The target is a nonstructural protein from unclassified Microviridae, or possibly one domain of it.

Target sequence: MRLTMVLKCFAILDIKAELFGPPFFMSTNGEAVRAFKDLSNDRNTTVGKHPEDYRLMRLGTFDNVSGKLSEVEPGSLGFGSDYMDLPSGAVPIGVKAVS

Starting minibinder sequence: MKTLREQLEELERELAELGEDNPPLESMAQMAKDQMETVEALAAGGSGIPPAALYQNRKIAEAMLRSGKRLLREGIAEVRRARQ

All structures and binding outcomes here are computed predictions, and none comes from an experiment.

## Mutant 1: positions 55 and 82

The mutations are Y to E at position 55 and A to R at position 82, both in the binder's third helix. Y55 hydrogen bonds to target D42 and lies against N44 and T45, while A82 has no steady contact with the target.

The predicted effect is positive, and this becomes the running best. E55 still meets target N44 and T45, and R82 stays free. Elsewhere, binder P24 gains a backbone hydrogen bond to target N64, and binder M31 and A63 reach target F25 and M26 respectively, while binder M64 and E78 lose some packing. E55 puts a negative charge beside target D42, so its own contacts don't explain the gain, and neither mutation can be credited alone.

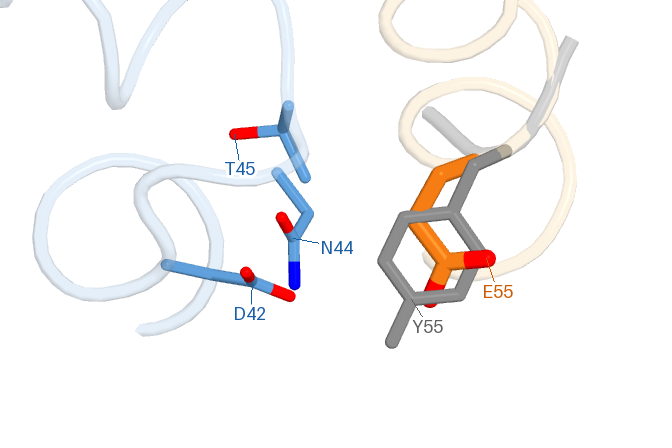
Y to E at position 55 with target D42, N44 and T45, showing the old side chain in gray, the new one in orange and target residues in blue. The close-ups each come from a single predicted structure, whose polar contacts are dashed; the text goes by what most predictions agree on, which may be fewer bonds.

## Mutant 2: positions 51 and 56

This one combines P to E at position 51 with Q to Y at position 56, in helix 3. P51 only grazes target N44. Q56 nestles against target L39, T45 and T46 and hydrogen bonds to the backbone of T46 and V47.

By the model, the mutant is less likely to bind than the running best, and it is dropped. E51 remains marginal. Y56 finds hydrophobic contacts with target I12, L39 and V47 but loses the hydrogen bonds. A ring probably can't replace an amide that satisfies the target's backbone.

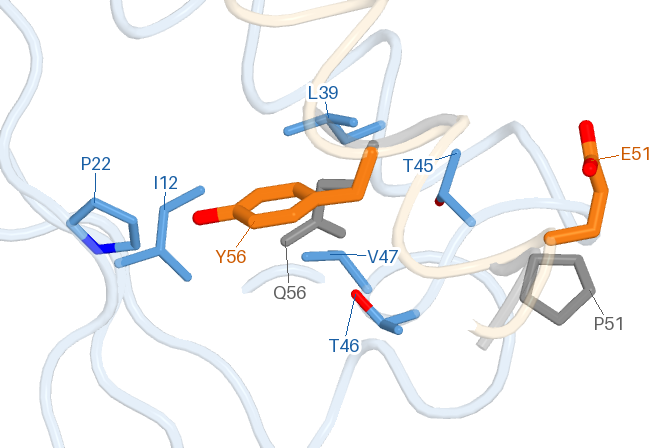
Q to Y at position 56 and P to E at position 51, with target I12, L39, T45, T46 and V47.

## Mutant 3: positions 63 and 78

Helix 3 now gets A to E at position 63 and E to D at position 78. A63 rests against target M26, and E78 hydrogen bonds to the backbone of target M1.

The predicted effect is strongly negative, so neither is kept. The model can't place this binder reliably, which leaves no new contacts to read. One possibility is that a larger, charged side chain doesn't fit beside target M26, though shortening residue 78 may also matter.

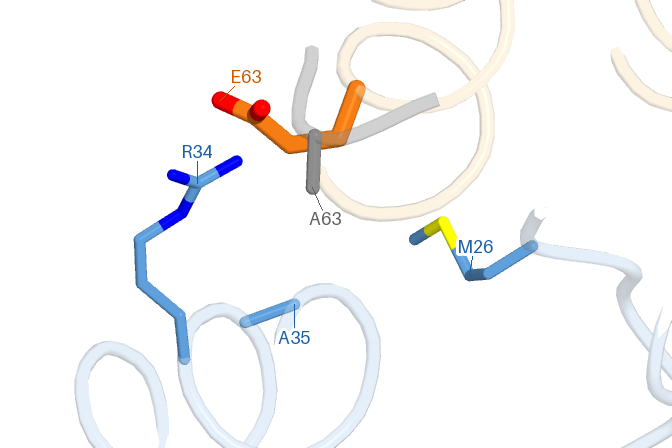
A to E at position 63, with target M26, R34 and A35.

## Mutant 4: positions 16 and 57

Next come A to R at position 16, in helix 1, and N to R at position 57, in helix 3. Neither original residue touches the target consistently.

This mutant is more likely to bind, by the model, and both arginines join the running best. R16 has no steady partner and R57 just brushes target P22, so direct contacts offer little explanation. Overall charge or helix stability could be involved.

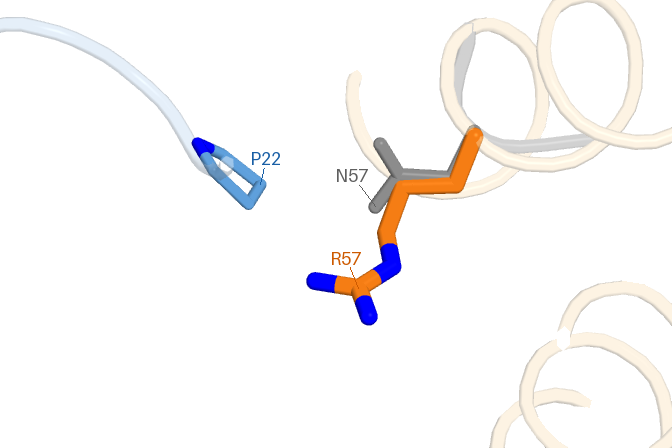
N to R at position 57, with target P22.

## Mutant 5: positions 25 and 70

The pair here is L to I at position 25, in helix 2, and R to L at position 70, in helix 3. L25 leans on target M5. R70 forms a salt bridge with target E31 and a hydrogen bond with target S27.

The model makes this one far less likely to bind, and the running best stands. I25 hardly reaches target M5, and L70 only skims target E31. Leucine can't supply arginine's polar interactions, and isoleucine's different branching seems to loosen the packing. Either loss could contribute.

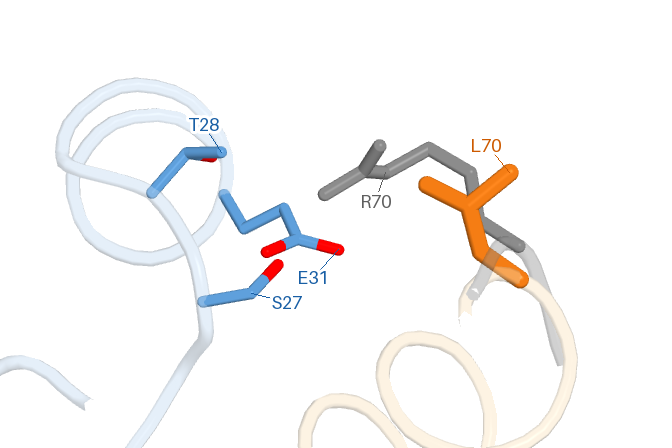
R to L at position 70, with target S27, T28 and E31.

## Mutant 6: positions 67 and 70

This mutant carries S to E at position 67 and R to V at position 70. S67, a turn away from R70 on helix 3, hydrogen bonds to target E31 and to the backbone and side chain of target S27. R70 engages the same residues.

The predicted effect is negative, and the pair is discarded. E67 keeps the bonds to target S27 but sits near the like charge of E31, while V70 loses touch. Binder L25, A63 and L71 also shed contacts. Removing a positive charge and adding a negative one probably suits this acidic spot poorly.

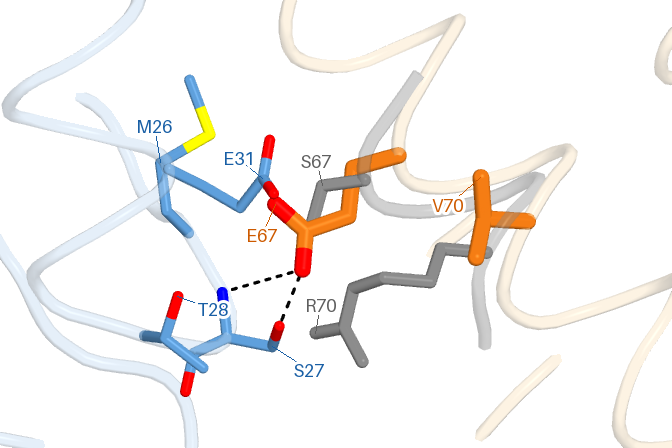
S to E at position 67 and R to V at position 70, with target M26, S27, T28 and E31.

## Mutant 7: position 51

The only mutation is P to Q at position 51, where the proline has a glancing contact with target N44.

The predicted effect is neutral, so proline stays. Q51 is just as loosely associated with target N44, which suggests that this position contributes little.

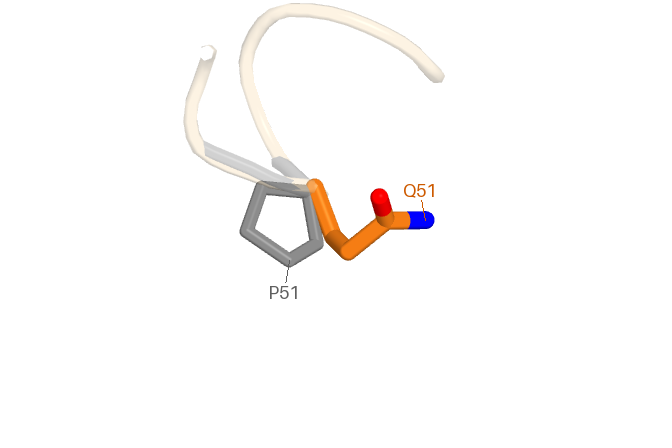
P to Q at position 51, with no target residue near enough to draw.

## Mutant 8: positions 67 and 71

Here S to F at position 67 comes with L to A at position 71. S67 hydrogen bonds to target S27 and E31, and L71, one turn further along, sits against target M5 and S27.

Binding is less likely, by the model, and neither mutation is retained. F67 touches target L7, M26 and S27 without hydrogen bonding. A71 falls short of the target, and binder A63 loses target M26. The ring's packing apparently doesn't make up for the lost polar bonds and leucine contacts.

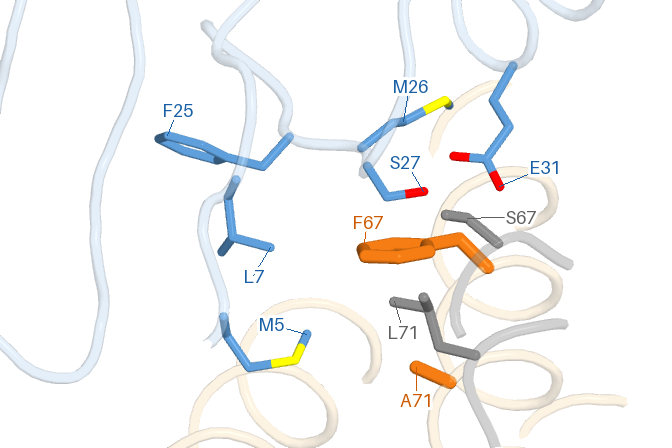
S to F at position 67 and L to A at position 71, with target M5, L7, M26, S27 and E31.

## Mutant 9: positions 53 and 70

The mutations are A to M at position 53 and R to K at position 70, both in helix 3. A53 bonds to target T46 through its own backbone, while R70 holds target S27 and E31.

By the model, binding is about equally likely, and the running best is unchanged. M53 keeps the backbone bond. K70 only brushes target S27, T28 and E31, and binder K59 loses some packing against target D42 and T45. Unless M53 is masking a loss, a positive charge near target E31 may matter more than a well-formed salt bridge.

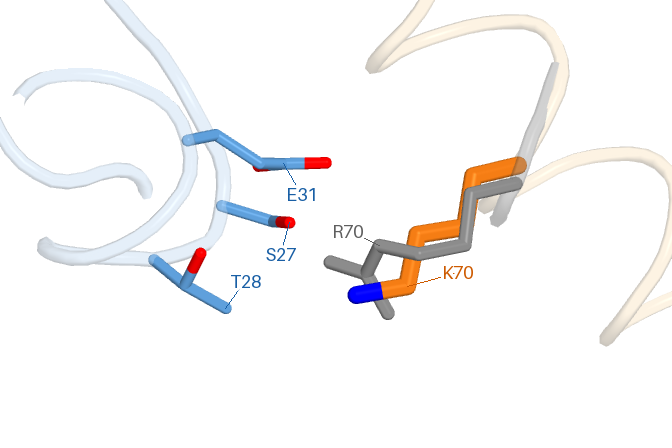
R to K at position 70, with target S27, T28 and E31.

## Mutant 10: positions 23 and 24

Helix 2 receives P to Q at position 23 and P to Y at position 24. P23 has no steady partner. P24 touches target V65 and bonds through its backbone to target N64.

The predicted effect is roughly nil, and both prolines remain. Q23 reaches target V65. Y24 keeps the backbone bond, adds a hydrogen bond to the backbone of target M5, and spreads over M5, L7, N64 and V65. The extra contacts bring no predicted gain, perhaps because they come at the cost of proline's rigidity.

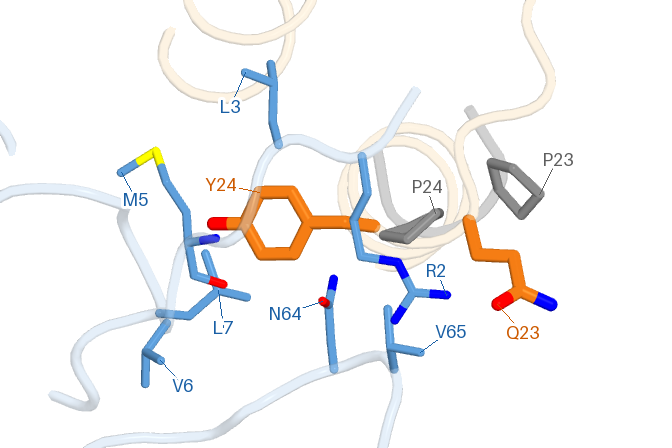
P to Y at position 24 and P to Q at position 23, with target M5, L7, N64 and V65.

## Mutant 11: positions 24 and 67

This time P to L at position 24 accompanies S to L at position 67. P24 contacts target N64 and V65, and S67 bonds to target S27 and E31.

The predicted effect is sharply negative, and the mutant is set aside. L24 lies against target N64 and V65 without the backbone bond, and L67 meets only target M26. Binder L25, M31 and A63 lose packing too. Giving up hydrogen bonds on both helices may unsettle the whole fit.

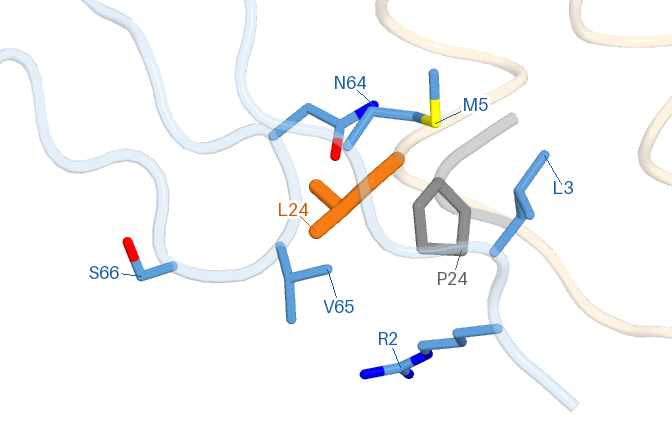
P to L at position 24, with target L3, M5, N64 and V65.

## Mutant 12: position 67

S to N at position 67 is tried alone, replacing the serine that hydrogen bonds to target S27 and E31.

By the model, this mutant is more likely to bind, and it becomes the running best. N67 keeps the bonds to the backbone and side chain of target S27 and fits against M26 and E31. The hydrogen bond to target E31 goes, as does binder A63's contact with M26. Asparagine seems to fill the site better than serine while staying polar and uncharged.

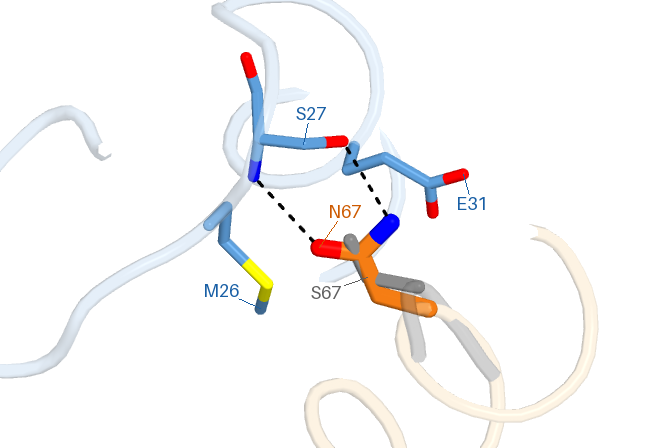
S to N at position 67, with target M26, S27 and E31.

## Mutant 13: positions 56 and 71

The mutations are Q to E at position 56 and L to S at position 71. Q56 bonds to the backbone of target T46 and V47, and L71 rests on target M5 and S27.

The predicted effect is negative, so both are dropped. E56 reproduces glutamine's contacts, but S71 only grazes target S27, and binder A53 loses its bond to target T46. The cost could come from the missing leucine, from placing a charge against the target's backbone, or from both.

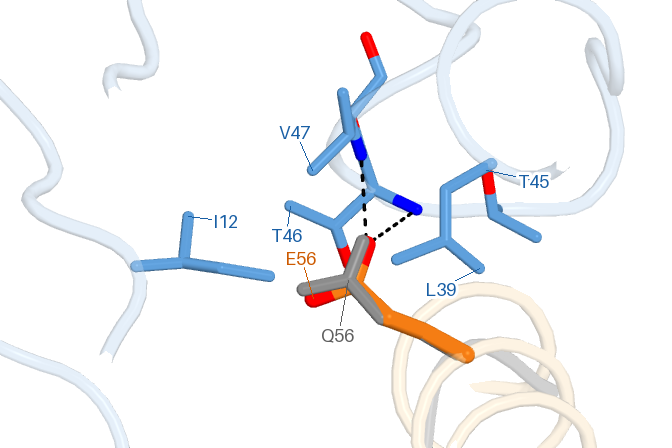
Q to E at position 56, with target L39, T45, T46 and V47.

## Mutant 14: position 57

R to L at position 57 replaces an arginine that lightly touches target P22.

The model finds binding about as likely as before, and R57 stays. L57 makes the same faint contact. That argues against the charge at position 57 being the source of mutant 4's gain.

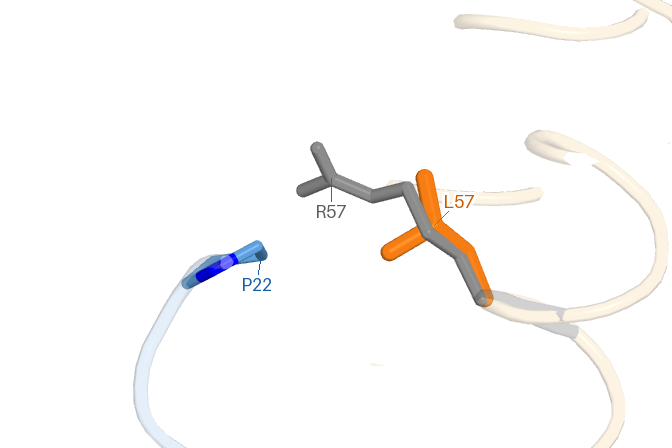
R to L at position 57, with target P22.

## Mutant 15: positions 25 and 57

Now L to Y at position 25 is paired with R to I at position 57. L25 sits against target M5, and R57 skims target P22.

This combination is less likely to bind, by the model, and is not kept. Y25 contacts target L3 and M5, but binder M31 loses target L7, and I57 has no steady contact. The bulky ring may displace helix 2, or the branched isoleucine may suit helix 3 less well.

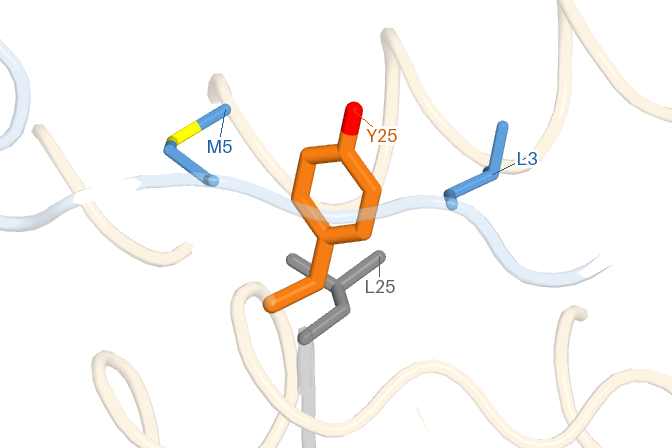
L to Y at position 25, with target L3 and M5.

## Mutant 16: positions 35 and 67

This mutant has Q to A at position 35, in helix 2, and N to R at position 67. Q35 brushes target P23 and F24. N67 bonds to target S27 and fits against M26 and E31.

The predicted effect is strongly negative, leaving the running best in place. No reliable arrangement of the complex emerges, so any explanation is tentative. Arginine may be too long for this site despite the nearby target E31, though the mutation at 35 can't be ruled out.

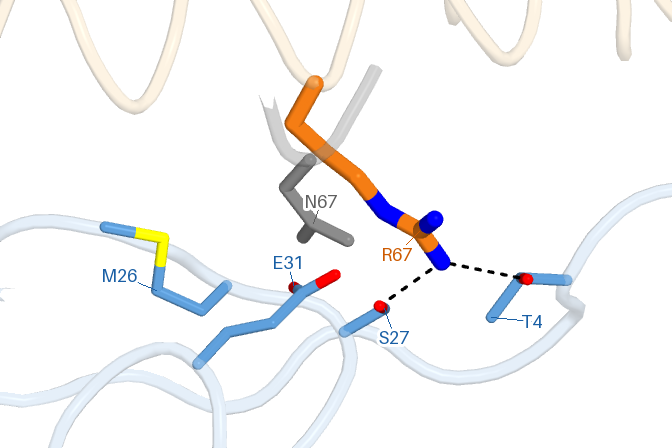
N to R at position 67, with target M26, S27 and E31.

## The overall best

Mutant 12 is the overall best and, by the model, is far more likely to bind than the starting design. It carries A to R at position 16, Y to E at position 55, N to R at position 57, S to N at position 67 and A to R at position 82.

Final sequence: MKTLREQLEELERELRELGEDNPPLESMAQMAKDQMETVEALAAGGSGIPPAALEQRRKIAEAMLRNGKRLLREGIAEVRRRRQ

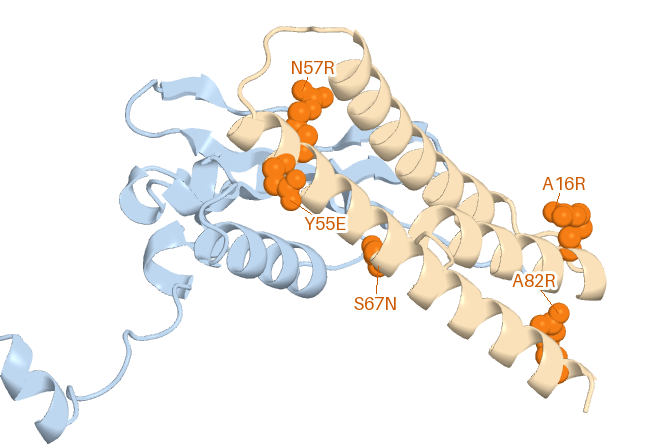
The final complex, with the target pale blue, the binder pale orange and the side chains that differ from the start as orange spheres.

## What this target wants

The confidently predicted interface has a hydrophobic side, where binder L25, M28 and M31 cover target M5, L7 and F25, and binder I60, M64 and L71 meet target F24, L39, M26 and M5. Polar contacts complete it. Binder A52, A53 and Q56 hydrogen bond around target T46, binder P24 and N67 bond to target N64 and S27, and binder K59 and R70 pair with target D42 and E31.

The predictions most directly favor a compact, neutral, polar side chain at 67, with asparagine ahead of serine. Judging from paired mutations, they also favor glutamine at 56, leucine at 25 and 71, a positive charge at 70, a small residue at 63 and an intact backbone bond at 24. Positions 51 and 57 tolerate some change. The predictions disfavor designs that put charged or large hydrophobic residues at 67, or that trade hydrogen bonds to the target's backbone for hydrophobic contact.